Designing a minibinder against a YutG/PgpA domain-containing protein

We start with a 73-residue helical minibinder that has no dependable modelled position on its target, a YutG/PgpA domain-containing protein. All structures and binding effects here are computed, not measured, and may be mistaken.

Target: MFYHHVTKLLQQRGVPLESIADIVYDLQRPYNDELKKEQCLESVRQVLKKREVQNAIITGIAIDELAEKKCLPEPLQQMMEVDEPLYGVDEILALSITNVYGTIGLTSFGYLDKTKQGIIHQLNNHSGEVHVFLDDLISGIAAAASARIAHQNPDWERYHADRDPLPDKGEADSSQGK

Starting binder: SEQEEIAEWLIAIFQRLIREVRRMIQRLEAEIRAAGHRGSGFYRWMARRLRSQLQRAQEILRLLQEILRRLQS

Backbone model:
Amino acid sequence: MFYHHVTKLLQQRGVPLESIADIVYDLQRPYNDELKKEQCLESVRQVLKKREVQNAIITGIAIDELAEKKCLPEPLQQMMEVDEPLYGVDEILALSITNVYGTIGLTSFGYLDKTKQGIIHQLNNHSGEVHVFLDDLISGIAAAASARIAHQNPDWERYHADRDPLPDKGEADSSQGK
Amino acid sequence: SEQEEIAEWLIAIFQRLIREVRRMIQRLEAEIRAAGHRGSGFYRWMARRLRSQLQRAQEILRLLQEILRRLQS
Repeated sequence: MFYHHVTKLLQQRGVPLESIADIVYDLQRPYNDELKKEQCLESVRQVLKKREVQNAIITGIAIDELAEKKCLPEPLQQMMEVDEPLYGVDEILALSITNVYGTIGLTSFGYLDKTKQGIIHQLNNHSGEVHVFLDDLISGIAAAASARIAHQNPDWERYHADRDPLPDKGEADSSQGK
Repeated sequence: SEQEEIAEWLIAIFQRLIREVRRMIQRLEAEIRAAGHRGSGFYRWMARRLRSQLQRAQEILRLLQEILRRLQS
């Protein structure tokens, strides 16, 4: 069982589980006024207990660490050092985390950009480290844990409509386009 | 050599990622069909976002295949 191993890997990269739980809490608290941080941490723990999640974390961190050491074969090494060409591949590893949760994971796709921005803001101040896969993995974990909590909320459908309204409501131009 | 071992490991990883993306595409297509049958505003919103993610997943599949091709060359 790799649960304690992946928790240690995340902590070594500057990401204790409480940091992920804080992101989950901030995302969900506007829509659940009874939410407690302990619930967010438990949801993160449950996400990390899934084998597919553990494999994604180990793989993504290993690739990041090899990139830091400049040990990846070309063209992958150069692609990891340049943000734009790898954009999307690292997202698929994070989406494999959300896919473990089926419908919950699919509805969480819309929050990857938002959680990624918050997590990236907290972590982007570390020079010399490669966080290409790590940032996406944190976003995926936070999205999956948030989806678990949101499906416990009877207003789940209203929650999504309020945050990302449909263009069909008299608007031909979608603001998100995603 | 160590570089050859890393390359072989990465090839295996990217082959697995390609399989996972293909499975994700199949799930997205099924969820889009299911959401289309429900007809509520929430499910229409969900279907639209799922179609956006499907297009993104298809682009990512092409990129993964290109990276794999270069790793194997």

Each round makes replacements in the binder and compares the result with the incumbent, the best design so far.

1. We begin with R51K and I67L in helix 2, where neither old residue has assignable contacts. If these are introduced, the predicted verdict for binding is improvement, and both are kept. L67 rests on target P75 and L76, while K51 finds no lasting partner. Leucine may suit this nonpolar patch, though neither replacement is tested alone.

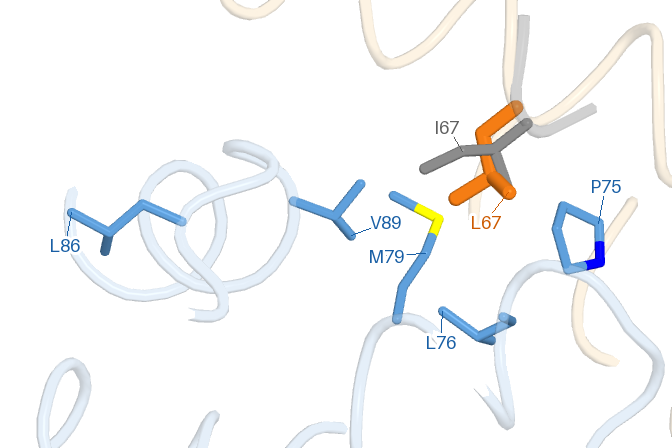
I67L near target P75, L76, M79 and V89, with the old side chain gray, the new one orange and the target's residues blue. Only one of the repeated predictions is pictured each time, with dashes for its possible hydrogen bonds; the description keeps to bonds found in a majority of the models.

2. Next come E20F and G36R in helix 1. E20 grazes target S96, and G36 has no regular contact. The pair probably makes no real difference to binding, so the incumbent stays. R36 remains free, while F20 spreads over target I92, L95, S96 and N99. Binder L17 loses target L93 and binder L67 loses target L76, perhaps cancelling that benefit.

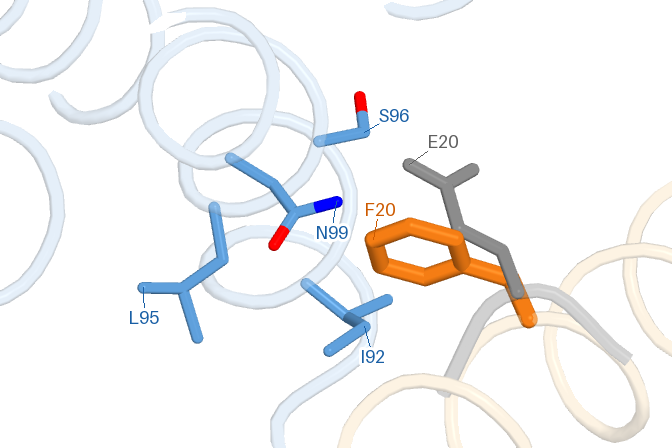
E20F beside target I92, L95, S96 and N99.

3. Now take L10M, E20Q, L50M and R56L. L10 nestles against target I63, P73 and L76, E20 brushes S96, L50 meets T103 and T107, and R56 forms a salt bridge with E91. This set, compared with the incumbent, is predicted to reduce affinity sharply and is dropped. No reliable placement survives. Removing the charge pair or reshaping either leucine contact could be responsible.

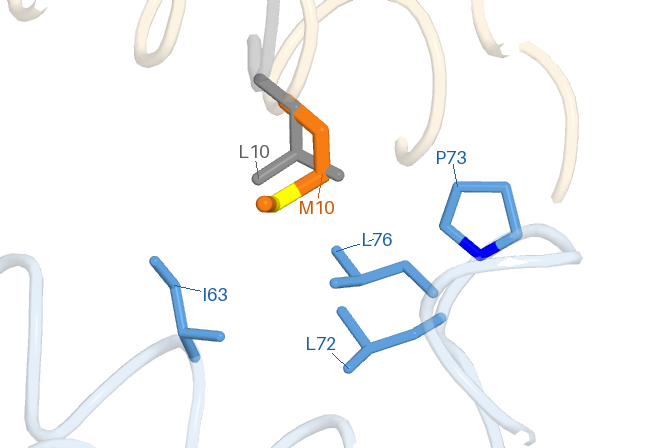
L10M among target I63, L72, P73 and L76.

4. Q3K and G36R alter helix 1 positions with no persistent target contact. Introduced into the binder, they give an improved predicted affinity, and both carry forward. K3 reaches target C71, while R36 again finds no partner. Lysine's long hydrocarbon stem may extend the interface, but its contribution is not isolated.

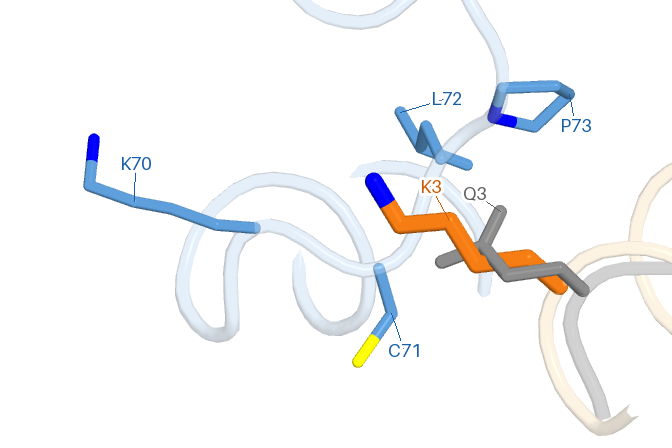
Q3K near target K70, C71, L72 and P73.

5. Consider L10S, R44H, E59L and L64Y. L10 lies against target I63, P73 and L76, and L64 against target I92; R44 and E59 are unengaged. For this variant, predicted affinity falls steeply, and we keep the incumbent. The model cannot place it with confidence. Small, polar serine may leave a nonpolar patch uncovered, or tyrosine may crowd the interface.

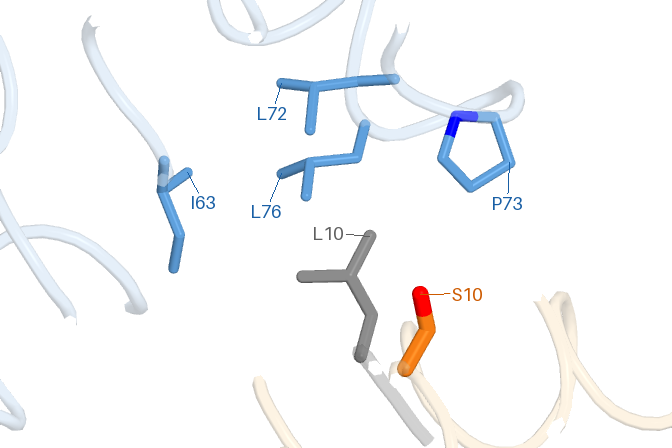
L10S, laid onto the earlier design's pose, with target I63, L72, P73 and L76.

6. We turn to R16T, M24Y, E31N and F42E. R16 is free, M24 touches target L95 and N99, E31 hydrogen-bonds to target T103, and F42 leans on target W156, E157 and H160. The computed binding call is a large loss, so none is kept. The binder's position becomes uncertain. Glutamate near target E157 could be repelled, although the changes at M24 and E31 may also matter.

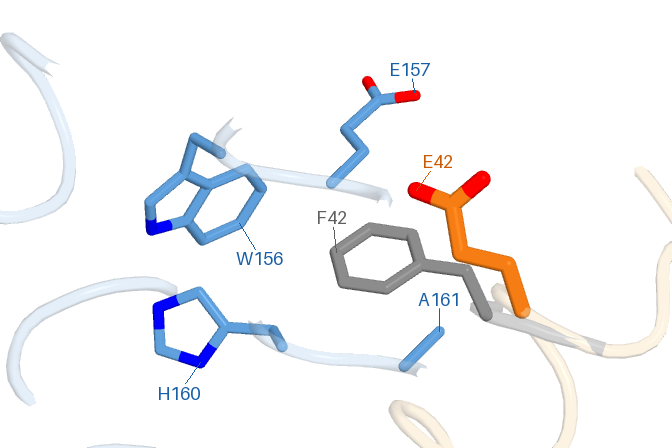
F42E, laid onto the earlier design's pose, with target W156, E157, H160 and A161.

7. L63N changes a helix 2 leucine that rests on target Y87. If it is introduced, the predicted verdict is improvement, and it joins the incumbent. N63 keeps that contact and adds a hydrogen bond to the backbone of Y87, while binder L64 gains target V89. This replacement stands alone, so it earns the credit. Its amide probably satisfies a loop backbone group that leucine cannot.

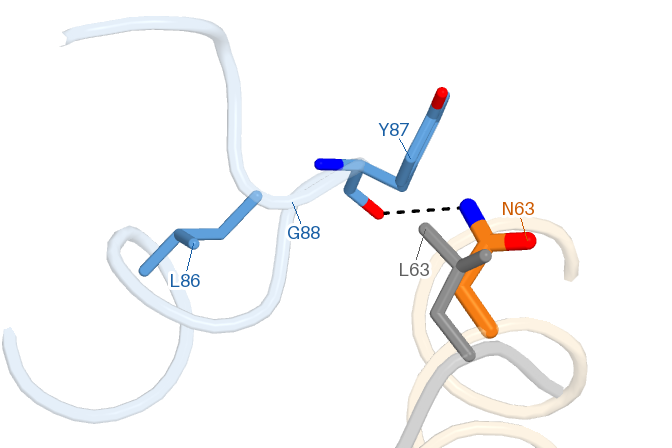
L63N beside target L86, Y87 and G88.

8. Here we have V21L and F42Y. V21 touches target I92, and F42 now meets target W156, E157 and A161. Together they probably improve binding, and both are retained. L21 still touches I92, and Y42 holds only E157. Leucine may fill the space more snugly, but the contacts do not explain the gain.

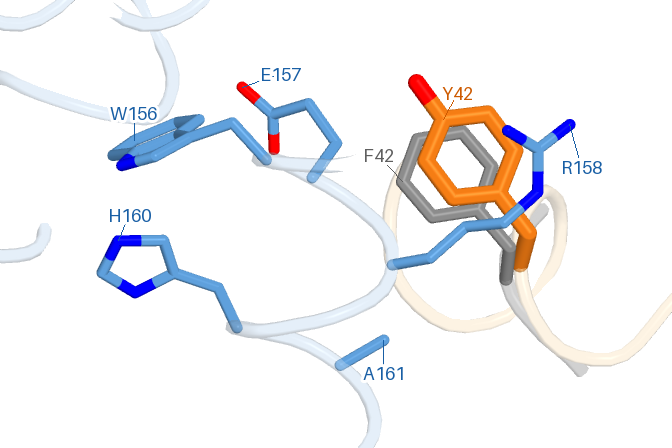
F42Y near target W156, E157, H160 and A161.

9. I13Y and I60V change isoleucines lying on target T59 and G88, respectively. The pair, compared with the incumbent, is predicted to reduce affinity and is set aside. V60 keeps G88, and Y13 adds target L93. However, binder W9 trades target A62 and L66 for T59, and binder L10 loses target L76. The bulky tyrosine may disturb its neighbours' fit.

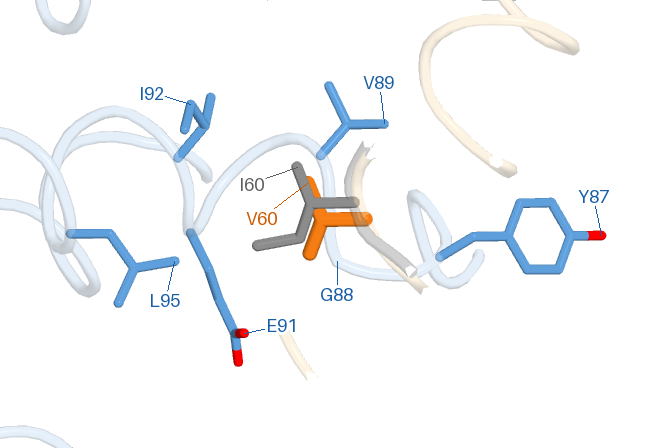
I60V near target Y87, G88, V89 and I92.

10. Take K3H, E20M, W45Y and E59Y. K3 touches target C71, W45 covers target H160 and A161, and E20 and E59 skim target S96 and Y87, respectively. Introduced into the binder, these give an improved computed affinity, and all are adopted. H3 moves to target P73, M20 settles on S96 and N99, and Y59 lies against Y87, while Y45 disengages. Binder W9 gains target T59, and binder I60 gains target I92. Exchanging marginal glutamates for less polar side chains plausibly helps, though the credit cannot be divided.

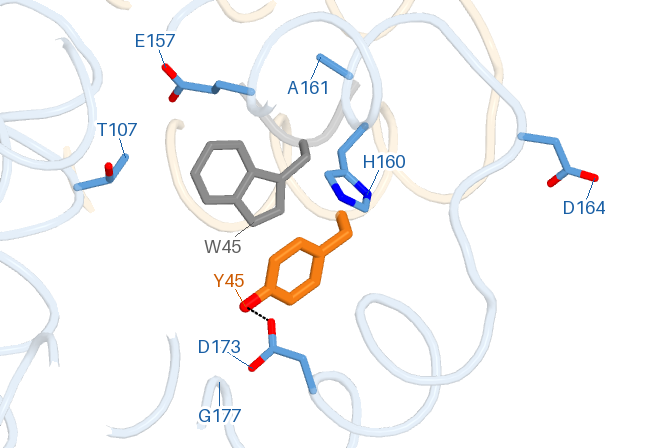
W45Y near target T107, E157, H160 and A161.

11. F14H and L28I lie in helix 1, where F14 contacts target L76 and L28 contacts target L106. For this variant, predicted affinity falls a long way, and the incumbent stands. H14 only brushes target L76, Y87 and V89, and I28 scarcely reaches L106. The binder shifts, gaining some contacts but loosening at I6, A7 and W9. Histidine may be too polar here, and isoleucine may branch too early.

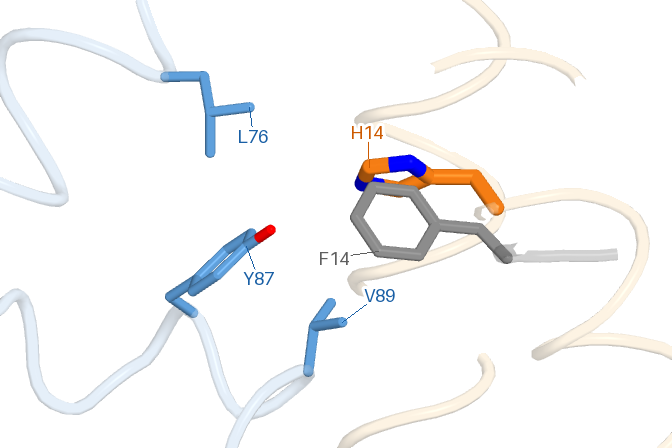
F14H beside target L76, Y87 and V89.

12. In helix 2 we try R49V and S52P. R49 hydrogen-bonds to the backbone of target T107, and S52 grazes target K114. The computed binding call is essentially no change, and neither is adopted. V49 rests on T107, P52 has no steady partner, and binder W9 loses target T59. Nonpolar contact may substitute for the hydrogen bond, and even helix-straining proline seems tolerated.

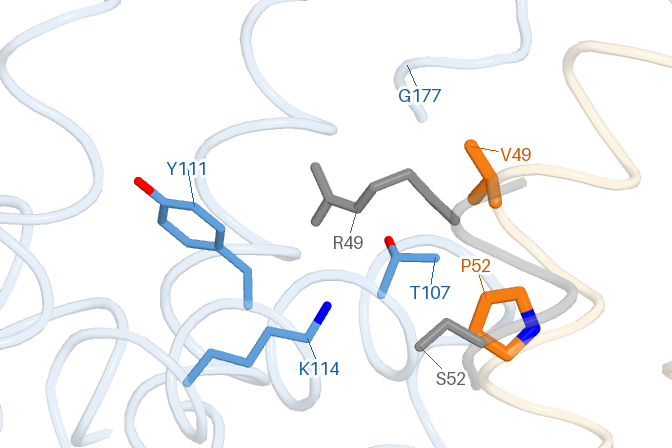
R49V and S52P near target T107, Y111 and K114.

13. Consider L10A, R27D, Q53D and L67I. L10 meets target I63, P73 and L76, R27 hydrogen-bonds to target N99, Q53 skims target L106 and G110, and L67 touches target P75 and V89. If these are introduced, the predicted verdict is impairment, so they are discarded. The binder shifts: A10 retains only P73, D27 disengages, D53 remains marginal, and I67 exchanges P75 for target M79. The shorter side chains at 10 and 27 probably cannot reach their former partners.

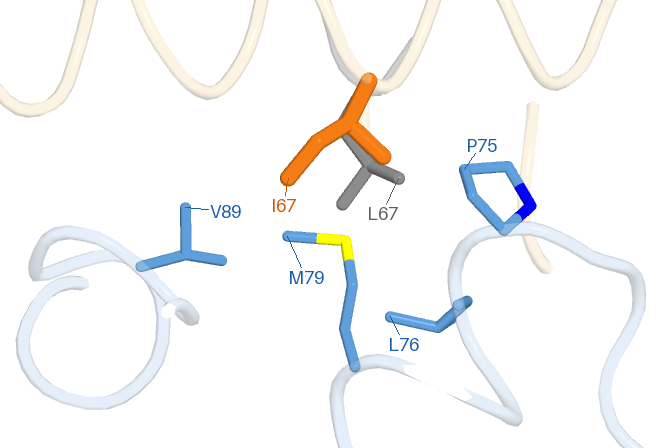
L67I among target P75, L76, M79 and V89.

14. Now come F14L, R27K, L64I and L67I. F14 rests on target L76, R27 bonds to N99, L64 meets V89, and L67 meets P75 and V89. The set probably impairs binding and is not kept. L14 loses contact, K27 moves to target L106, I64 adds target I92, and I67 again swaps P75 for M79. Binder R49 also loses its hydrogen bond. The new packing apparently cannot repay those losses.

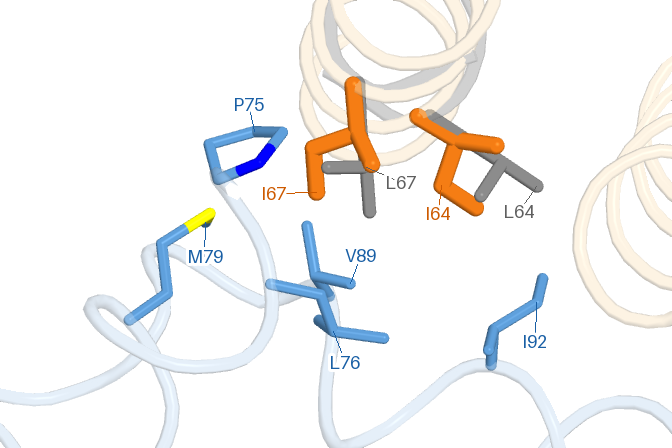
L67I and L64I near target P75, M79, V89 and I92.

15. F14I and M20L change the residues touching target L76 and the target's S96 and N99, respectively. The pair, compared with the incumbent, is predicted to reduce affinity, and we leave it behind. I14 has no lasting contact, L20 keeps only S96, and binder W9 and I60 lose target T59 and I92. Both new side chains may lack the necessary reach.

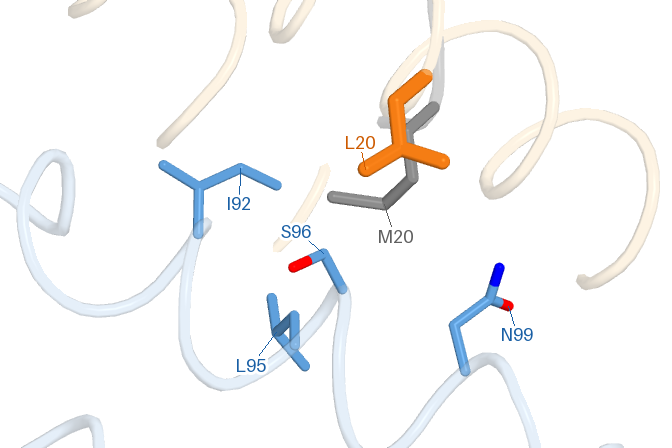
M20L beside target I92, L95, S96 and N99.

16. L17V shortens a helix 1 residue touching target I92 and L93. Introduced into the binder, it gives a roughly conserved predicted affinity, so the incumbent remains. V17 keeps only I92. Binder F14, M20 and R49 gain contacts while L21, L28 and I60 lose some, suggesting that the interface rebalances.

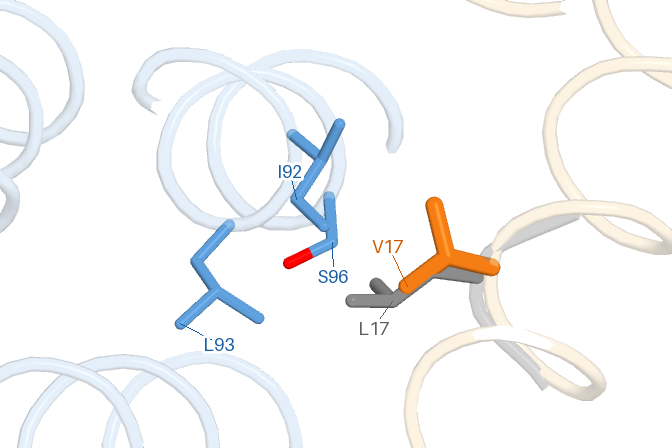
L17V near target I92, L93 and S96.

The best design is the one from round 10, with a confidently modelled interface and far better predicted binding than the start. It carries Q3H, E20M, V21L, G36R, F42Y, W45Y, R51K, E59Y, L63N and I67L.

Final binder: SEHEEIAEWLIAIFQRLIRMLRRMIQRLEAEIRAARHRGSGYYRYMARRLKSQLQRAQYILRNLQELLRRLQS

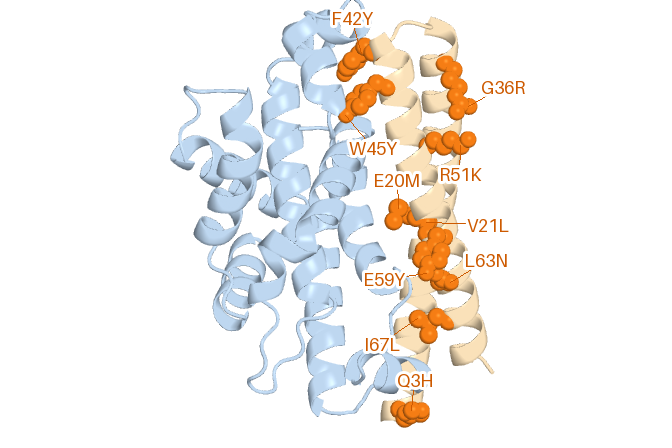
The final complex, with the target pale blue, the binder pale orange and side chains that differ from the start as orange spheres.

So what does this target want? The predictions favor a largely nonpolar face across both binder helices. In helix 1, W9 and L10 cover the target's I63 region, F14 reaches target L76, L17 and L21 meet target I92, and M20 and M24 lie against target N99. In helix 2, I60, L64 and L67 cover the target's G88, V89 and P75, while Y59 meets target Y87 and Y42 meets target H160 and A161.

They also favor well-placed polar groups. The clearest is N63, bonded to the backbone of target Y87. Binder R27 bonds to target N99 and R56 pairs with target E91, though neither is tested alone.

Finally, they argue against replacing L10 or F14, or using isoleucine at 67, aspartate at 27 or glutamate at 42. Each of these warnings comes from combined replacements, so individual blame is uncertain. Binder positions 17, 49 and 52 appear more forgiving.